# Mutating a minibinder against a Lentibacter copper(I)-binding protein

The target is a copper(I)-binding protein from Lentibacter, or possibly one domain of it.

Target sequence: MRFFVVLLACFLAPALHAQSSPAWTAGHSGKASFASAQGANGLGATLRFEDGESTAQLFITGLWSARPLTLRLSVSYAGGKITPLDTYRHGKIVMLQGQPAYSLTLPRTALRPLKGGDTLIIEDLTQRGVIPLTGSSAAIKAAEAGTGL

The binder is a helical minibinder of 90 residues.

Starting design: PLSEKEINELYDELHDVKFELRDAYDEKKANDPEKAPELDAEFEERLGEFKDMYIKIRKKEKNGEVDVDEKEEVAAFRAKMQAVIERWKQ

In silico complex, binder last:
């Protein structure tokens, strides 16, 4: 009698609009903890934390089909406020799981907008991409806790 | 032809003026939301011009053809964008 309601709830999980877009998730691999999310068109962000480090590495994938020399990061909030996160000139390109990525080192104070904002905005000369910050506070805190500081 | 350092400086100048233009756009839109459709349309046109400038310079860079003409063109383009920025700040 209530059995189809339970099964429908499992099917309706993908119908949540926040759930239909990748939310930030946390994970572990060896000595590192991660918080990551995907945006549209292959855009991705991954924060990596390692034991004993007071900073995090931020990897940006999928935004650099051109010759990006400068990458600006910012966070937008409810109500339209936009807070600069960082601007990197001639940022480093590394390979992350066989995929080219911008690699940036962020101090812990730079993580506060990523935890509290609505949208990570990533912009170069020709492109602008966004990654929703849905679930970012929980994922980033979990990844931080996973490293023991 | 310009050196690699000089070419990087051209791209840096384009990045700087683009970010200034976006900052002015965001502020103008926040201050005058009723003008958003007109502002959005003008901004999209300006963004198209940045893309066109990038494509032109990148093609010439790949061929070793970036010279003082491109430097002067970027300087003129920056002046054009700064005039837009000043108009939006009013």

The target's site spans loops and strands. It presents positively charged R67, R72, R89 and R128, acidic E123 and D124, and hydrophobic L125 to the binder's first two helices. All structures and outcomes here are computed, so each change in binding is a prediction rather than a measurement.

1. R22Y replaces an arginine in the binder's first helix that forms a salt bridge with target E123 and lies near the like charge of target R128. The prediction is a much worse binder. The model cannot place the variant confidently on the target. Losing the salt bridge probably outweighs any relief from repulsion.

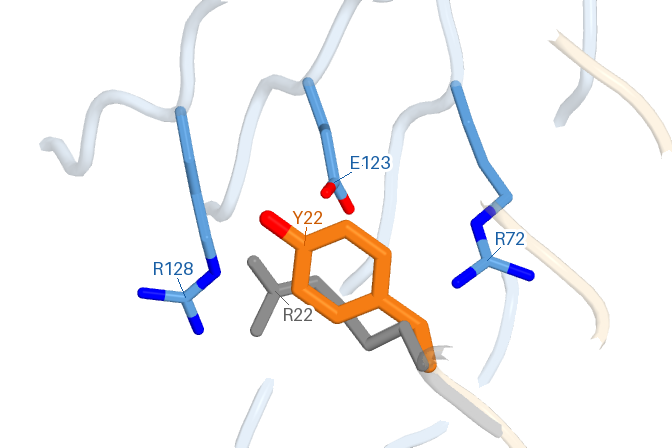
R22Y laid onto the earlier pose, with the old side chain gray, the new one orange, and target R72, E123 and R128 blue. Here and below, any dashes link polar atoms that lie close in one sampled model; the discussion ignores those that don't recur across predictions.

2. F19W enlarges a first-helix ring that rests against target R72 and E123. By the model's reckoning, this variant is a weaker binder than the best design so far, still the starting one. No reliable bound structure emerges, but tryptophan may be too bulky for the space.

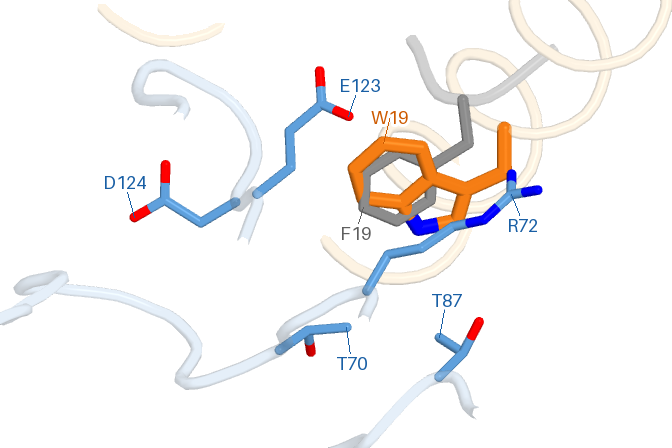
F19W with target T70, R72, T87, E123 and D124.

3. R22M exchanges the binder arginine paired with target E123 for a flexible, uncharged methionine. From what the model says, this likely diminishes binding greatly. The bound arrangement is uncertain. Since methionine keeps much of arginine's reach, the result suggests that the charged tip is what matters.

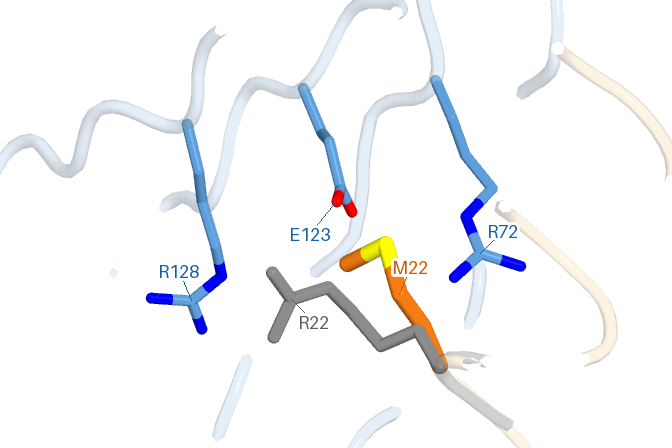
R22M laid onto the earlier pose, with target R72, E123 and R128.

4. Y54Q changes a second-helix tyrosine that lies against target R67, L125 and T126 and hydrogen-bonds to the backbone of R67. In this variant, the binder's predicted hold on the target is far weaker. Its placement is unresolved. Glutamine can form hydrogen bonds, but presumably cannot replace the ring's broad packing surface.

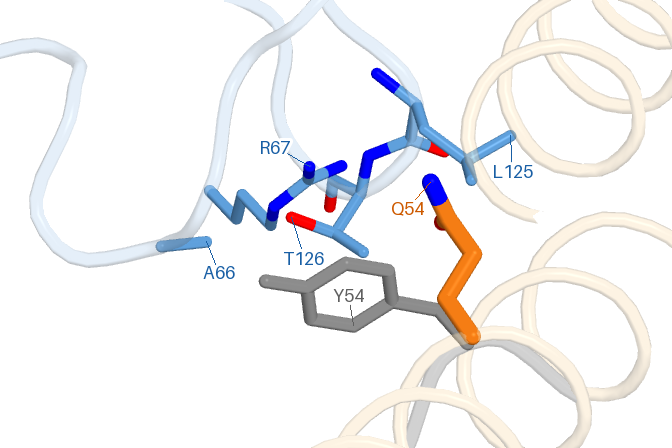
Y54Q laid onto the earlier pose, with target A66, R67, L125 and T126.

5. F19Y adds a hydroxyl to the binder ring that meets target R72 and E123. Predicted binding deteriorates sharply, and there is no dependable complex to inspect. Together with F19W, this suggests that the position tolerates extra size or polarity poorly.

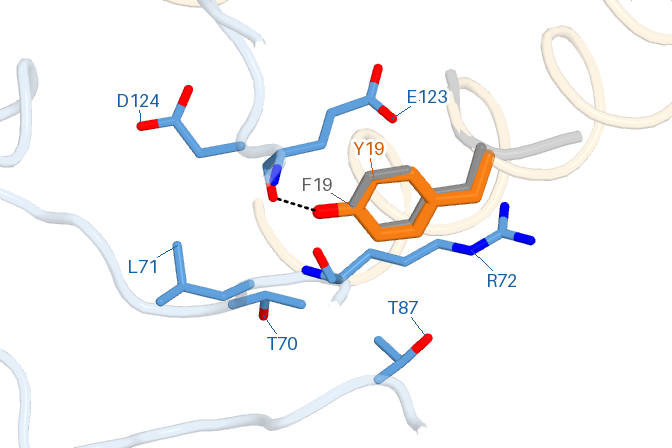
F19Y with nearby target residues, including T70, R72, E123 and D124.

6. Y11A cuts a first-helix tyrosine that leans on target R67 down to alanine. The computed verdict is a much worse binder. The model finds no convincing fit, perhaps because a methyl group cannot cover arginine's long side chain as an aromatic ring does.

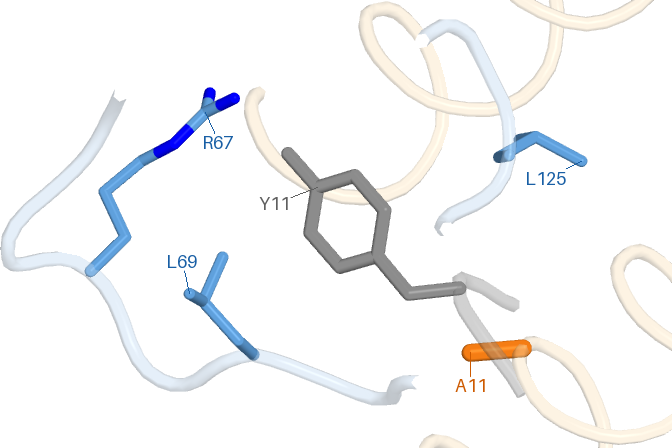
Y11A with target R67, L69 and L125.

7. F43M replaces a second-helix phenylalanine that has no consistent contact with the target. By the model's reckoning, the variant is a stronger binder than the best design so far, and F43M is carried forward. Methionine makes no lasting target contact either, so the contacts do not explain the gain. A change in the binder's own packing is one possibility.

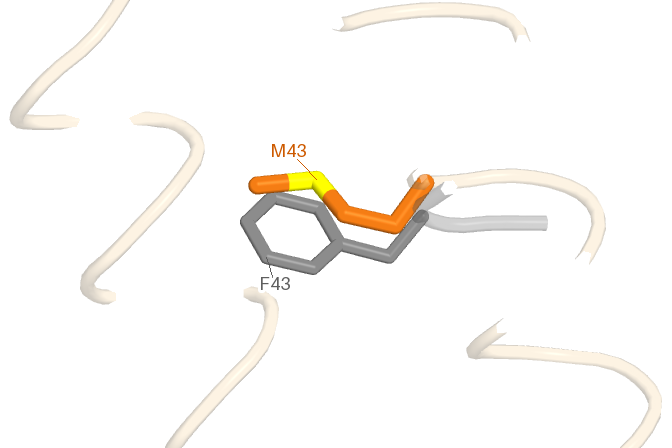
F43M, with no target residue close enough to be drawn.

8. R22Y, now made in the F43M design, removes the binder arginine that pairs with target E123 near target R128. From what the model says, it likely diminishes binding greatly here too. The variant again lacks a trustworthy pose, which suggests that F43M does not make this salt bridge dispensable.

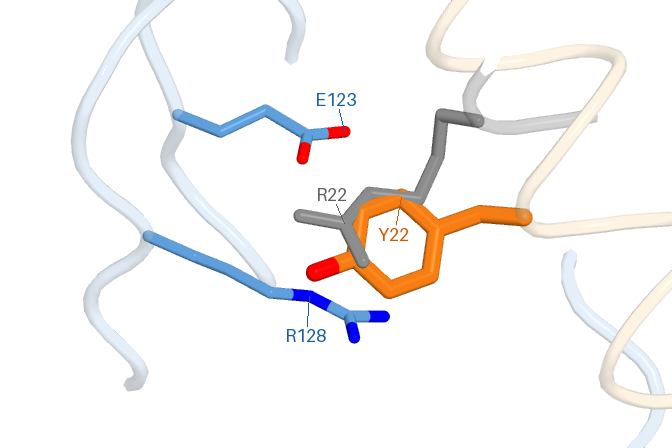
R22Y with target E123 and R128.

9. R46A removes a long, charged second-helix side chain that does not steadily touch the target. The binder's predicted hold is about unchanged, and the mutation is not kept. Alanine likewise has no regular target partner, so this position seems to contribute little to the interface.

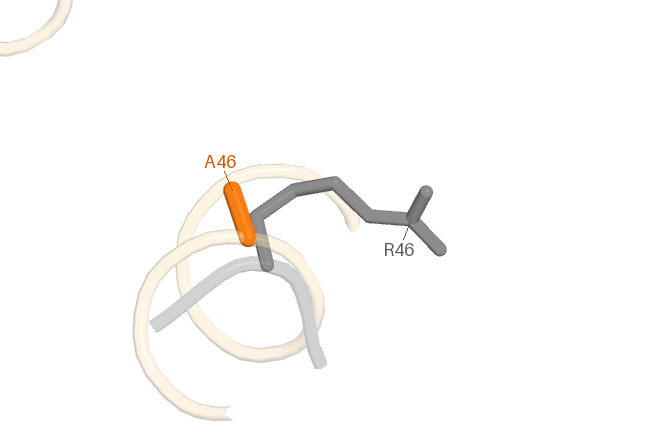
R46A, with no target residue near enough to be shown.

10. Y11V replaces the binder tyrosine that, in the F43M design, rests on target R67 and P68. Modelled binding deteriorates greatly, and the variant cannot be positioned with confidence. Valine offers more hydrophobic surface than alanine, but both probably lack the reach and flat face needed beside target R67.

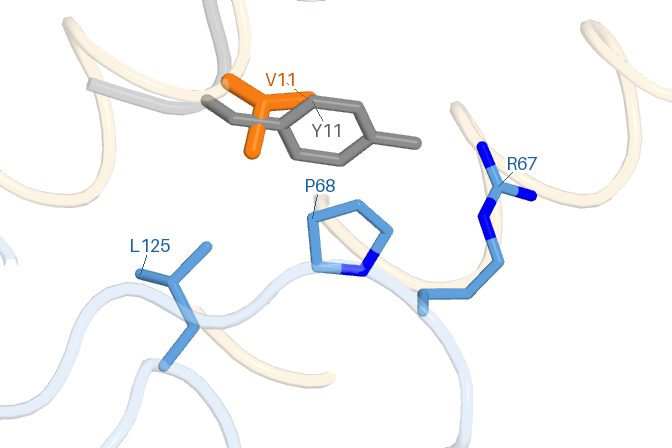
Y11V with target R67, P68 and L125.

11. R58M neutralizes a second-helix arginine that lies against target R67 despite their shared positive charge. The prediction is a worse binder, so R58 stays. Methionine only grazes target A66. The lost packing against R67 may be worth more than the repulsion removed.

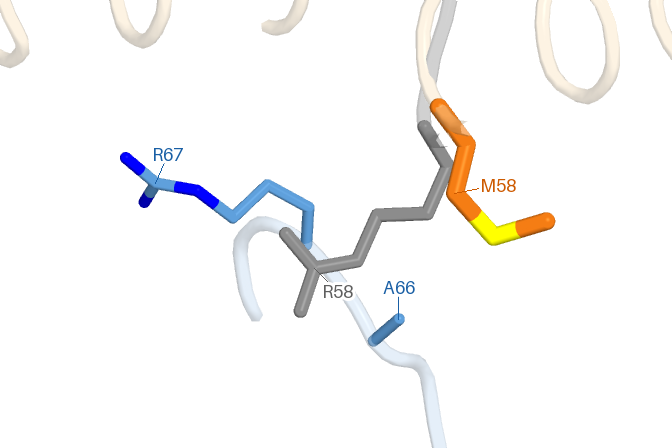
R58M with target A66 and R67.

12. H15A shrinks a first-helix histidine that sits against target T70, D124 and L125. By the model's reckoning, this variant is a far stronger binder than the best design so far, and H15A is carried forward with F43M. Alanine only brushes target T70 and L125, but other binder residues gain contacts: N8 meets target H90, D12 hydrogen-bonds to target T70, and F19 reaches target D124. The smaller side chain probably lets the helix settle more snugly.

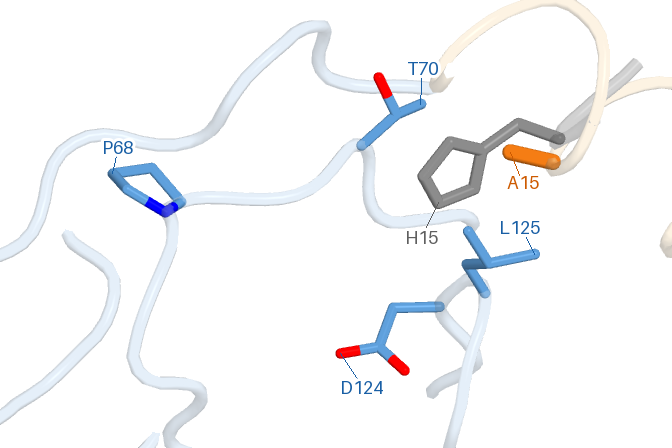
H15A with target P68, T70, D124 and L125.

13. K18Y replaces a first-helix lysine that lies along target E123 and L125, forms a salt bridge with E123, and hydrogen-bonds to the backbone of target D124 and L125. From what the model says, this likely diminishes binding greatly. Tyrosine touches the same residues and hydrogen-bonds to E123, but the salt bridge and backbone bonds are gone. Binder A15 gains packing with target T70, while binder F19 and F50 lose theirs with target D124 and L125, respectively. A hydroxyl seems a poor substitute for lysine's charged amino group, which can donate several hydrogen bonds at once.

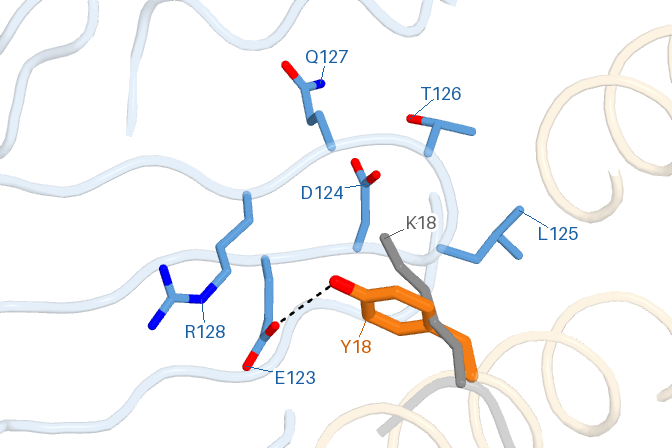
K18Y with target residues E123 through R128.

14. K18M puts a similarly shaped but neutral side chain in place of the binder lysine bonded to target E123 and the adjoining backbone. The binder's predicted hold is far weaker. Methionine keeps only the contact with target L125, and the pose shifts. Binder A15 and F19 gain packing around target T70, but binder N8 and Y11 lose contacts with target R67, and binder D12 loses its hydrogen bond to T70. Lysine's polar bonds apparently help align the whole helix.

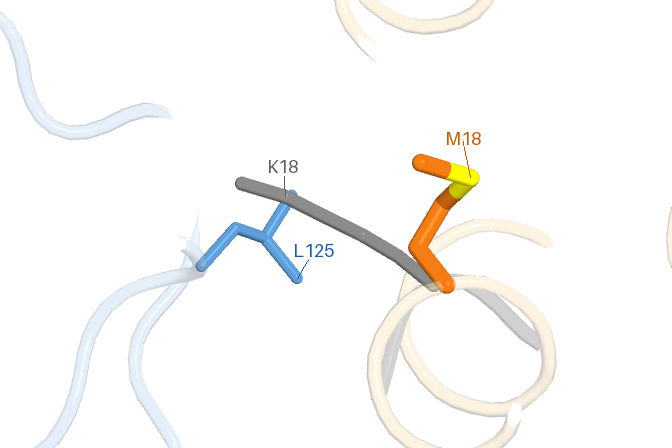
K18M with target L125, the old binder laid onto the new pose.

15. A15I enlarges the binder alanine that lightly touches target T70 and L125. Computed binding deteriorates sharply. Isoleucine packs against both, and binder Y54 gains a hydrogen bond to target S65. However, binder N8 parts from target H90, and binder D12 loses its hydrogen bonds to target T70 and H90. As with histidine, bulk here seems to buy local contact at the expense of neighboring positions.

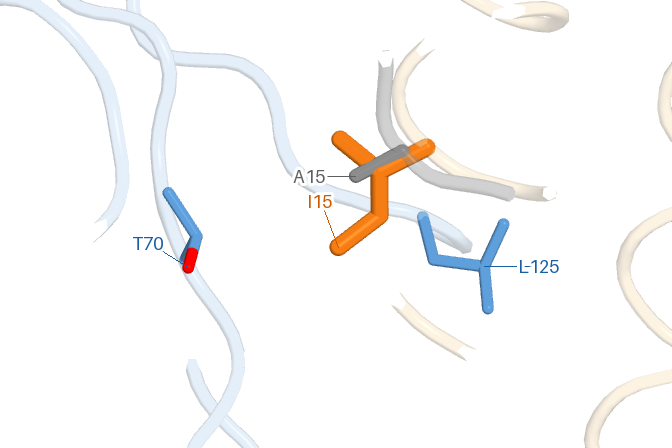
A15I with target T70 and L125.

16. K18F substitutes a nonpolar ring for the binder lysine that engages target E123, D124 and L125. The prediction is a much worse binder. Phenylalanine contacts only L125, and the binder shifts: its D12 no longer rests on target H90, nor its L14 and F50 on target L125. As with tyrosine and methionine, hydrophobic contact probably cannot repay the lost charge and backbone bonds.

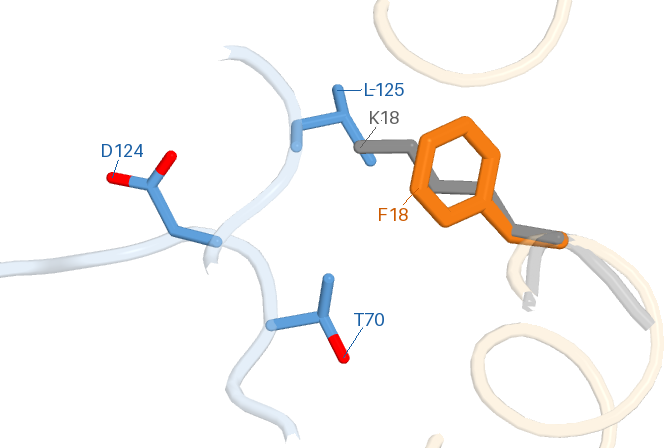
K18F with target T70, D124 and L125, the old binder laid onto the new pose.

The best design overall carries F43M and H15A. It is predicted to bind far better than the starting design, and its interface is modelled with confidence.

Final design: PLSEKEINELYDELADVKFELRDAYDEKKANDPEKAPELDAEMEERLGEFKDMYIKIRKKEKNGEVDVDEKEEVAAFRAKMQAVIERWKQ

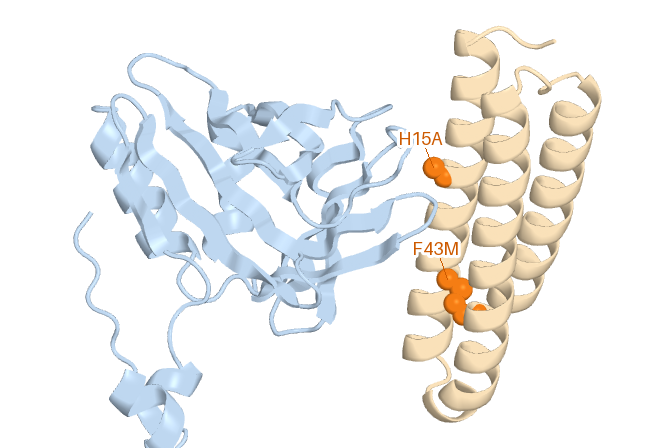
The whole final complex, with the target pale blue, the binder pale orange, and the side chains changed by F43M and H15A as orange spheres.

Against this target, the predictions favor a binder with positive charges facing target E123: lysine at 18, which also bonds to the target backbone, and arginine at 22. They favor rings at binder positions 11, 19 and 54, with Y11 against target R67, F19 against target R72, E123 and D124, and Y54 against target L69, L125 and T126. Binder position 15 does best small, with alanine apparently letting N8 and D12 engage the target around T70 and H90. The model also prefers arginine to methionine at binder position 58, and methionine to phenylalanine at 43, outside the interface. Binder D16, D23 and E61 pair with target R89, R72 and R67, respectively, and binder L14 and F50 cover target L125, though no variant tests these positions.

The predictions argue against neutral replacements at binder positions 18 and 22, removing the rings at 11 and 54, enlarging the ring at 19, and adding bulk at 15. They also caution against removing a binder arginine merely because a like charge is nearby, when it also supplies a salt bridge or packing.